The target is small ribosomal subunit protein cS23 from Euglena stellata.

Target sequence: MSSFILKFLWLEKSVAVGLDQKIGDRTTPVTEFFFWPQHDAWEEMKNFLEDKSWIDQSEVVILLNQITEVINYWQEKTELQKRDISHLTEKFPNVVFVGFD

Starting nanobody, numbered sequentially along the chain: EVQLVESGGRLVRTGGSLRLSCAASGRTLNNYLLGWFRQAPGKEREVVAAILWSQDYTWHADFVKGRFTISRDNAKNTVYLQMNSLKPEDTAVYYCAALSISTDDDNRRYWGQGTQVTVSS

In silico complex, binder last:
């Protein structure tokens, strides 16, 4: 599989992570969304990635570190600060933010 | 493209109940977040509730929590808004919307034409 794209739903009371795979011009979701903090999204994604023997371990580490960075940043914000999503793409240029404005 | 058609809006009394429907067509909804929005006269459009099509996730705005419930019927390609304990403040045009959550393309957003809900005293 040629490349993975992390996507996030950034919400006031949760942040959710999903994984898409890009093959040529098409992108297909390979996971559902895993929600933080209502569930342990990091652990759920880790378990998914480690179950896939065809995913290179160095890539697994990169993806999980990126998830950690986004979740930590989300946790550090107040609910009011979480409403300001305008800067997220610049802050995290290697991931995608989806959802309603 | 996704086509959305709302129905069920009408005049109801304060304390009454009403169910809105949003029938979707045009493409599969597996990669979409569906939602209900409303716009009252002189106010900005606001999100009421949202649901993921392929996952057990729903969200309701605090101002309708406990009174309104979003749901879906995947076999009918339809999203519902059950509205209970209606208040005059709920008077608005209610819109169904679909937002792509795929990273393949832009976040495309589709809107229905709206259905009027009027709550009288």
């Amino acid at each position: 599989m040629s490349s993975f794209i992390l996507k996030f739903l950034w919400l006031e009371k949760s942040v959710a992570v999903g994984l898409d795979q890009k093959i040529g011009d098409r992108t297909t979701p390979v996971t559902e969304f895993f929600f933080w903090p209502q569930h342990d999204a990091w652990e759920e994604m880790k378990n998914f990635l480690e179950d896939k023997s065809w995913i290179d371990q160095s890539e697994v580490v990169i993806l999980l570190n990126q998830i950690t960075e986004v979740i930590n940043y989300w946790q550090e914000k107040t609910e009011l600060q979480k409403r300001d999503i305008s800067h997220l793409t610049e802050k995290f240029p290697n991931v995608v933010f989806v959802g309603f404005d | 493209e996704v086509q959305l058609v709302e129905s069920g809006g009408r005049l109801v009394r304060t304390g009454g109940s009403l169910r809105l429907s949003c029938a979707a067509s045009g493409r599969t909804l597996n990669n979409y977040l569906l939602g209900w929005f409303r716009q009252a006269p002189g106010k900005e459009r606001e999100v009421v509730a949202a649901i993921l099509w392929s996952q057990d996730y729903t969200w309701h705005a605090d101002f309708v929590k406990g009174r309104f419930t979003i749901s879906r019927d995947n076999a009918k390609n339809t999203v519902y808004l059950q509205m209970n304990s209606l208040k005059p403040e709920d008077t608005a045009v209610y819109y169904c919307a679909a937002l792509s959550i795929s990273t393949d393309d832009d976040n495309r957003r589709y809107w229905g034409q709206g259905t009027q809900v009027t709550v009288s005293s």

Every structure and every effect on binding described here is computed rather than measured.

The first variant, L99K in the binder's CDR3, is predicted to destabilize the complex strongly compared with the starting design, which remains the baseline. L99 rests against target G99 and F100, whereas the lysine variant cannot be placed reliably on the target. A positive charge may be a poor substitute for leucine beside this aromatic ring.

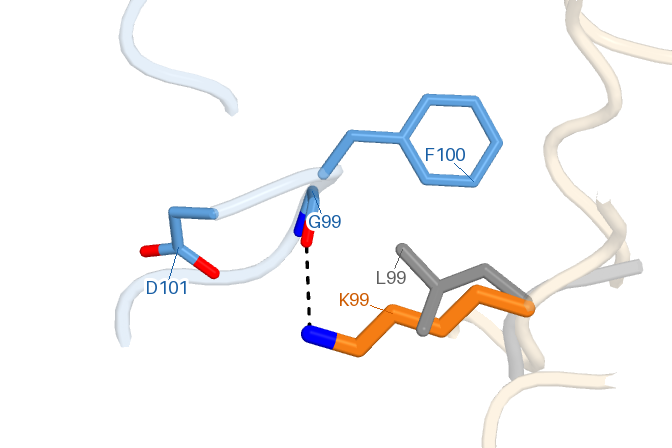
L99K beside target G99, F100 and D101, with the old side chain in gray, the new one in orange and target residues in blue. In every panel, a dashed line is a polar contact in that particular model; some don't hold up in repeat predictions, and the text doesn't count them.

A97F, also in CDR3, probably destabilizes the modelled complex and is not kept. The alanine only grazes target F100, while phenylalanine lies against it. Binder V47 also reaches F100, but binder F37 loses it and binder I101 leaves target V98. The added ring seems to exchange existing contacts for new ones without improving the fit.

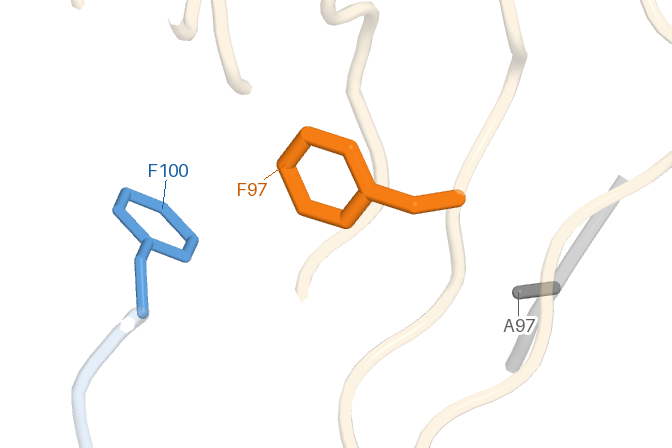
A97F with target F100.

D104S is predicted to leave stability about the same, so the baseline stands. In CDR3, D104 leans on target T27, which the shorter serine hardly reaches. Contacts appear elsewhere, including binder L33 with target L9 and binder L52 with target F33. The negative charge at this position appears dispensable.

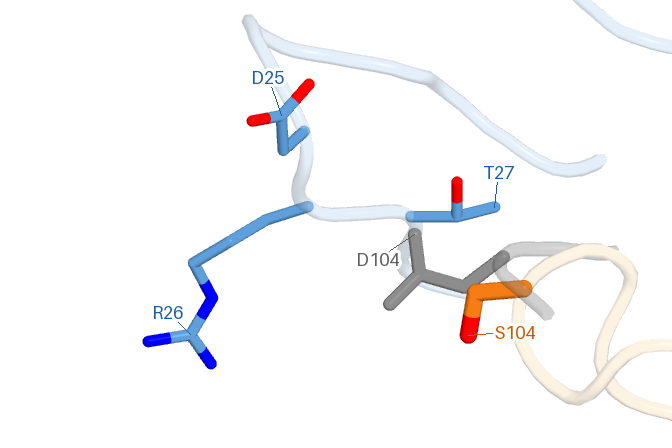
D104S near target D25, R26 and T27.

In CDR2, Q55D is predicted to destabilize the complex and is set aside. Q55 lies against target E32 and F33 and forms a hydrogen bond to the F33 backbone. With aspartate, no dependable binding mode emerges. The side chain is shorter, lacks the amide's hydrogen bond donor and would bring a negative charge near E32, any of which could matter.

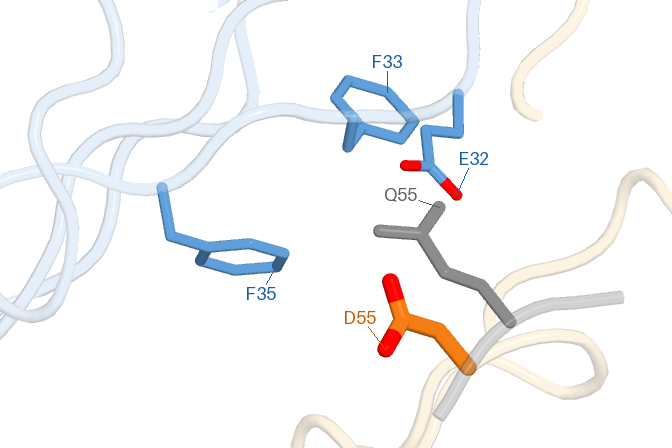
Q55D beside target E32, F33 and F35.

The CDR3 mutation I101T has little effect on predicted stability and is not adopted. Threonine keeps isoleucine's backbone hydrogen bond to target K7 and its contact with target F33, but loses target V98. The binder shifts, and its E44 gains a salt bridge with target R83. Both side chains branch close to the backbone, which may help explain the tolerance.

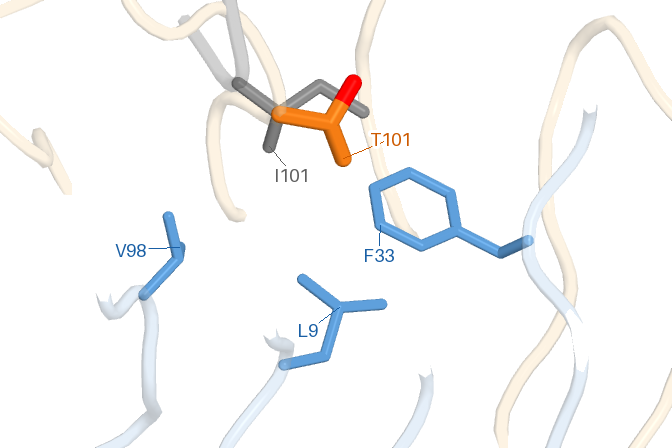
I101T among target L9, F33 and V98.

Q55M is predicted to destabilize the complex, so glutamine stays. Methionine still touches target E32 but gives up both the contact with target F33 and the hydrogen bond to its backbone. The binder also moves, drawing away from target I5 and V98. A side chain of similar length seems insufficient without the polar amide at its tip.

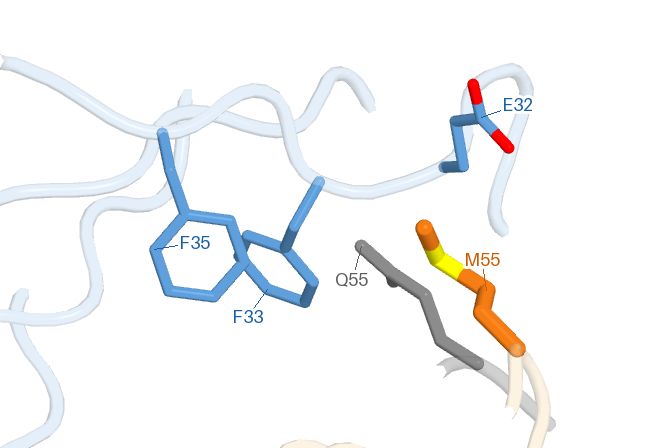
Q55M with target E32, F33 and F35.

G35F, in CDR1, is predicted to be roughly neutral, and the baseline is unchanged. Glycine scarcely meets target F100, while the new ring contacts both F100 and target L11. As the binder repositions, its L33 moves from F100 to L11, and its Y57 loses L11. These gains and losses may simply cancel.

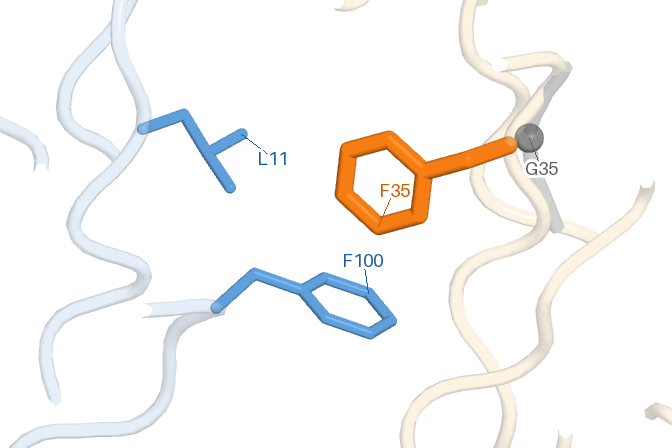
G35F near target L11 and F100, with the old binder superimposed on the new pose.

A large destabilization is predicted for Q55L, which is discarded. Glutamine's contacts with target E32 and F33 give way to an uncertain placement of the binder. Leucine's side chain cannot form the hydrogen bond to the target backbone, which supports the inference that this site needs more than nonpolar bulk.

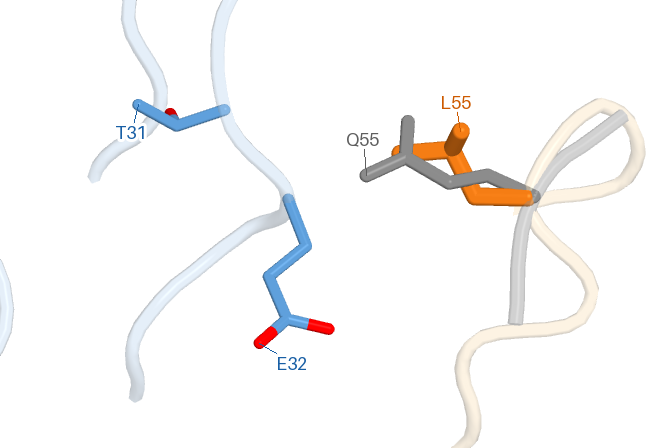
Q55L near target T31 and E32, with the old binder overlaid on the new pose.

R109K, in CDR3, is predicted to stabilize the complex and becomes the baseline. Arginine and lysine both form a salt bridge with target D101. Elsewhere, binder L52 gains target F33 and binder L99 takes over target V98 from binder I101, while binder Y57 and T103 lose target L11 and I5, respectively. The smaller charged group may let the loop settle differently, but the contacts do not clearly explain the gain.

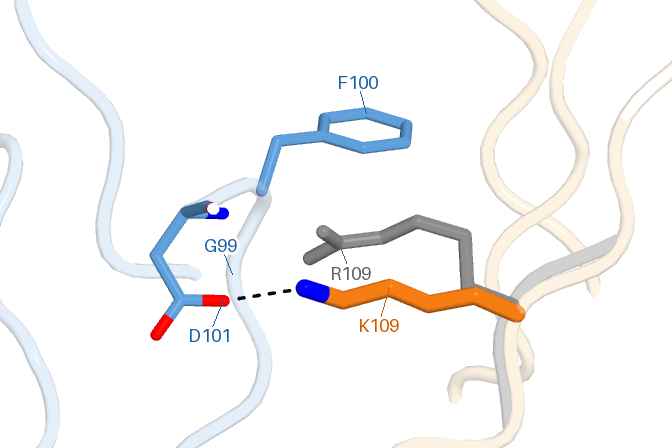
R109K beside target G99, F100 and D101, with the old binder superimposed on the new pose.

Q55D, now made alongside K109, is predicted to destabilize the complex strongly and is again dropped. In this baseline, glutamine still touches target E32 and F33 and bonds to the F33 backbone. Aspartate once more leaves the binding mode unresolved, suggesting that the mutation in CDR3 has not eased the demands on this position.

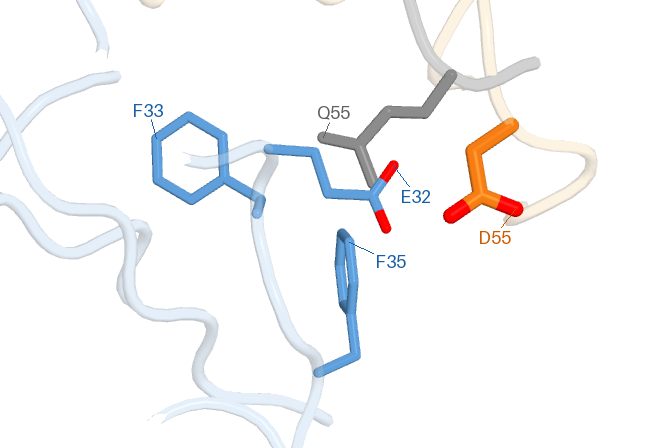
Q55D with target E32, F33 and F35.

G35W greatly destabilizes the predicted complex and is not carried forward. Binder G35 makes only glancing contact with target F100, and the tryptophan variant has no reliable pose to inspect. Since phenylalanine is tolerated in the earlier baseline, the space may accommodate a single ring but not the larger indole.

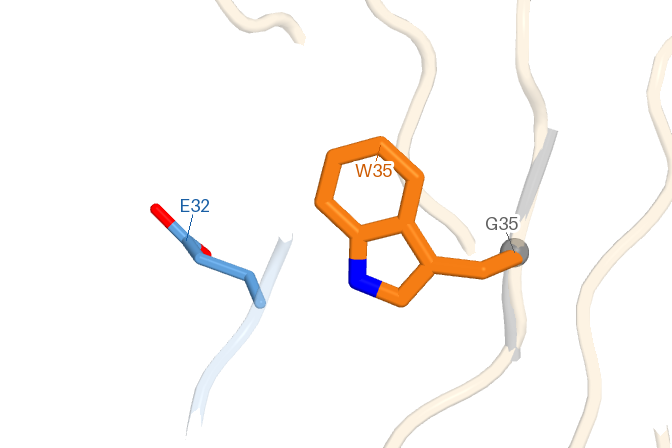
G35W and target E32, with the old binder overlaid on the new pose.

For I101E, the prediction is strong destabilization, so isoleucine remains. The backbone hydrogen bond to target K7 and the contact with target F33 both survive, but binder L52 loses target L9 and F33, and binder L99 loses target V98. Given that neutral threonine is tolerated, the likely cost is placing a charge against a largely nonpolar patch.

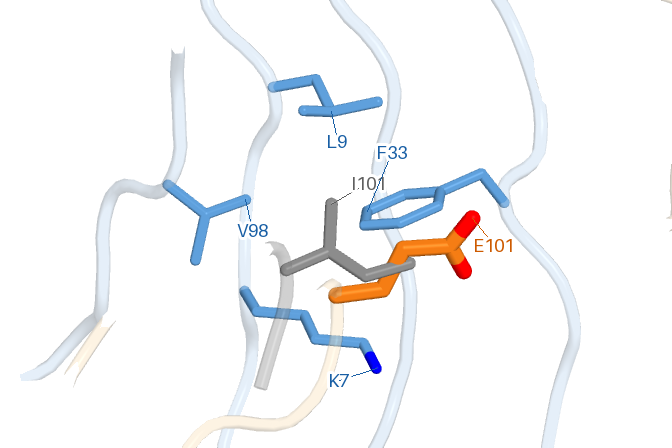
I101E among target K7, L9, F33 and V98.

L99Y is predicted to stabilize the complex and joins R109K in the baseline. Tyrosine retains leucine's contacts with target G99 and F100 and adds a hydrogen bond to target D101. Target V98 passes back to binder I101, while binder V47 and A50 close in on F100. Tyrosine plausibly suits this mixed surface by offering a ring to the nonpolar part and a hydroxyl to the neighboring acid.

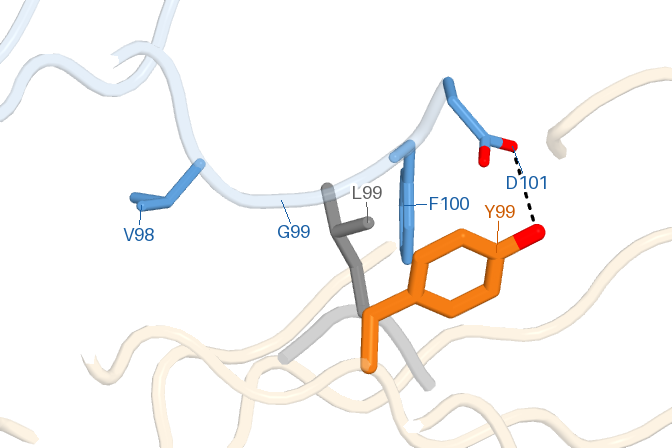
L99Y beside target V98, G99, F100 and D101.

K109N neither stabilizes nor destabilizes the modelled complex appreciably, and lysine is retained. The salt bridge to target D101 disappears, and asparagine makes no lasting contact with the target. Binder D62 also loses a salt bridge with target K13. The contacts do not explain why this costs so little, although binder Y99 may already give D101 an adequate partner.

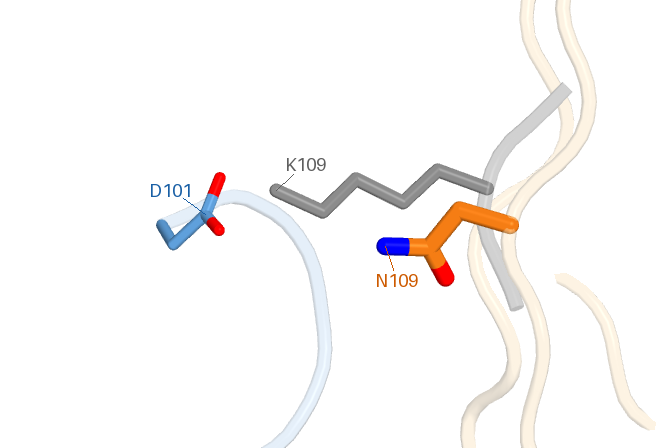
K109N with target D101.

The CDR2 mutation L52I is predicted to stabilize the complex and enters the baseline with L99Y and R109K. Leucine and isoleucine both nestle against target L9, F33 and F35, so the identity of their neighbors does not account for the gain. Moving the branch nearer the backbone may give a closer fit to this hydrophobic patch at the same side-chain size.

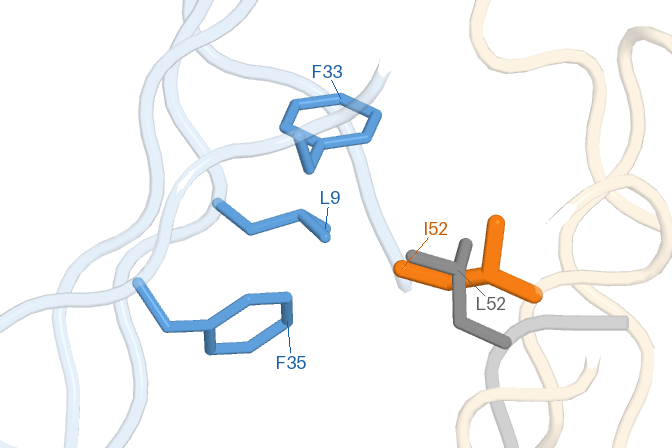
L52I among target L9, F33 and F35.

Y99E is predicted to destabilize the complex and is not kept. Glutamate still contacts target G99 and F100, but hydrogen bonds to the F100 backbone instead of target D101. Binder V47 and A50 lose their hold on F100. The new bond probably cannot make up for removing the ring and bringing another acid close to D101.

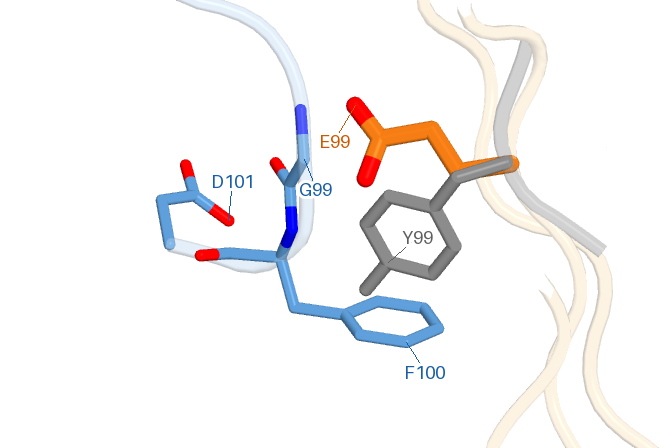
Y99E near target G99, F100 and D101.

With Y99V, the predicted destabilization is large, and tyrosine stays. Valine touches target V98 and F100 but loses target G99 and the hydrogen bond to target D101. Binder L33 also leaves G99, and binder V47 and A50 leave F100. This short, branched side chain seems unable to span the surface that tyrosine covers.

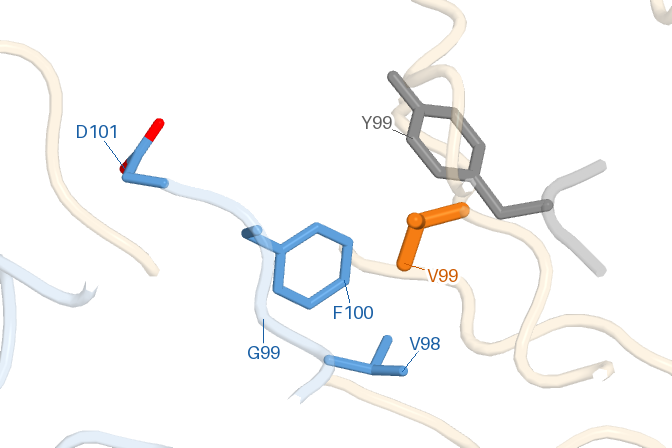
Y99V with target V98, G99, F100 and D101.

I52F is predicted to destabilize the complex sharply, leaving the baseline intact. Phenylalanine meets target L9, F33 and F35, just as isoleucine does. However, binder L33, V47 and W59 lose target G99, F100 and L11, respectively. The larger ring may maintain its own contacts at the expense of the surrounding interface.

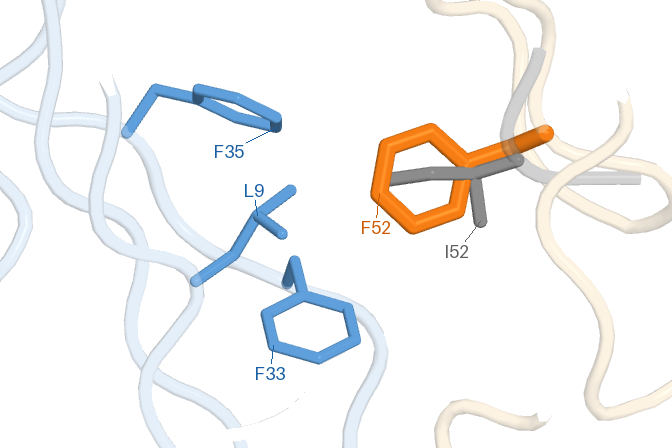
I52F beside target L9, F33 and F35.

Q55N is predicted to destabilize the complex strongly and is rejected. Where glutamine engages target E32 and the F33 backbone, asparagine yields no trustworthy arrangement of the complex. It carries the same amide on a chain one carbon shorter, so reach appears to matter as well as chemistry.

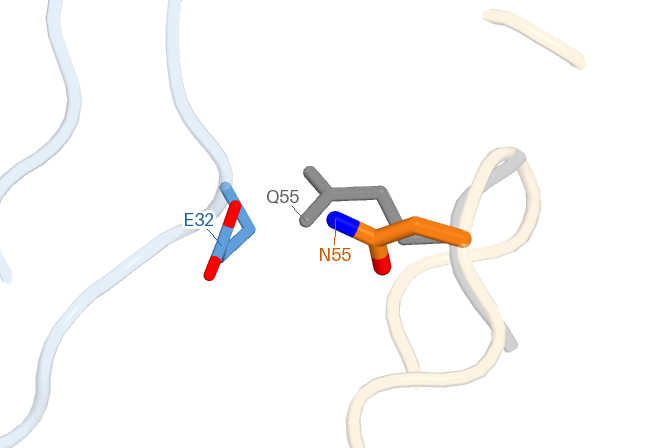
Q55N near target E32, with the old binder superimposed on the new pose.

The best design overall is L52I/L99Y/R109K. Its complex is predicted to be much more stable than that of the starting nanobody, and its interface is modelled with confidence.

Final sequence: EVQLVESGGRLVRTGGSLRLSCAASGRTLNNYLLGWFRQAPGKEREVVAAIIWSQDYTWHADFVKGRFTISRDNAKNTVYLQMNSLKPEDTAVYYCAAYSISTDDDNRKYWGQGTQVTVSS

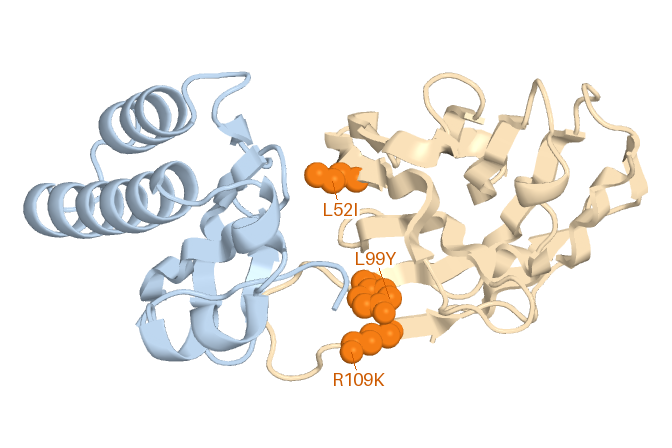
The whole final complex, with the target in pale blue, the binder in pale orange and the L52I/L99Y/R109K side chains as orange spheres.

Against this target, the predictions favor closely fitted nonpolar side chains bordered by well-placed hydrogen bonds. Target F100 is surrounded by binder L33, F37, V47, A50 and Y99. Tyrosine is the preferred residue tried at binder position 99, where it also reaches target D101. The target patch of L9, F33 and F35 favors isoleucine at binder position 52, while binder position 55 calls for glutamine, whose amide reaches the target F33 backbone.

In CDR3, binder I101 bonds through its backbone to target K7, and threonine is tolerated in its place. Binder T103 hydrogen bonds to target D20 and touches target I5, K7 and V96, though no alternative is tested there. Lysine is favored over arginine at binder position 109, but asparagine does about as well once Y99 is present, so the salt bridge appears optional.

The predictions argue against putting a charged residue or valine at binder position 99, glutamate at 101, phenylalanine at 52 or tryptophan at 35, and against replacing Q55. Phenylalanine at binder position 97 is probably best avoided too, since added bulk near target F100 tends to displace contacts that are already there.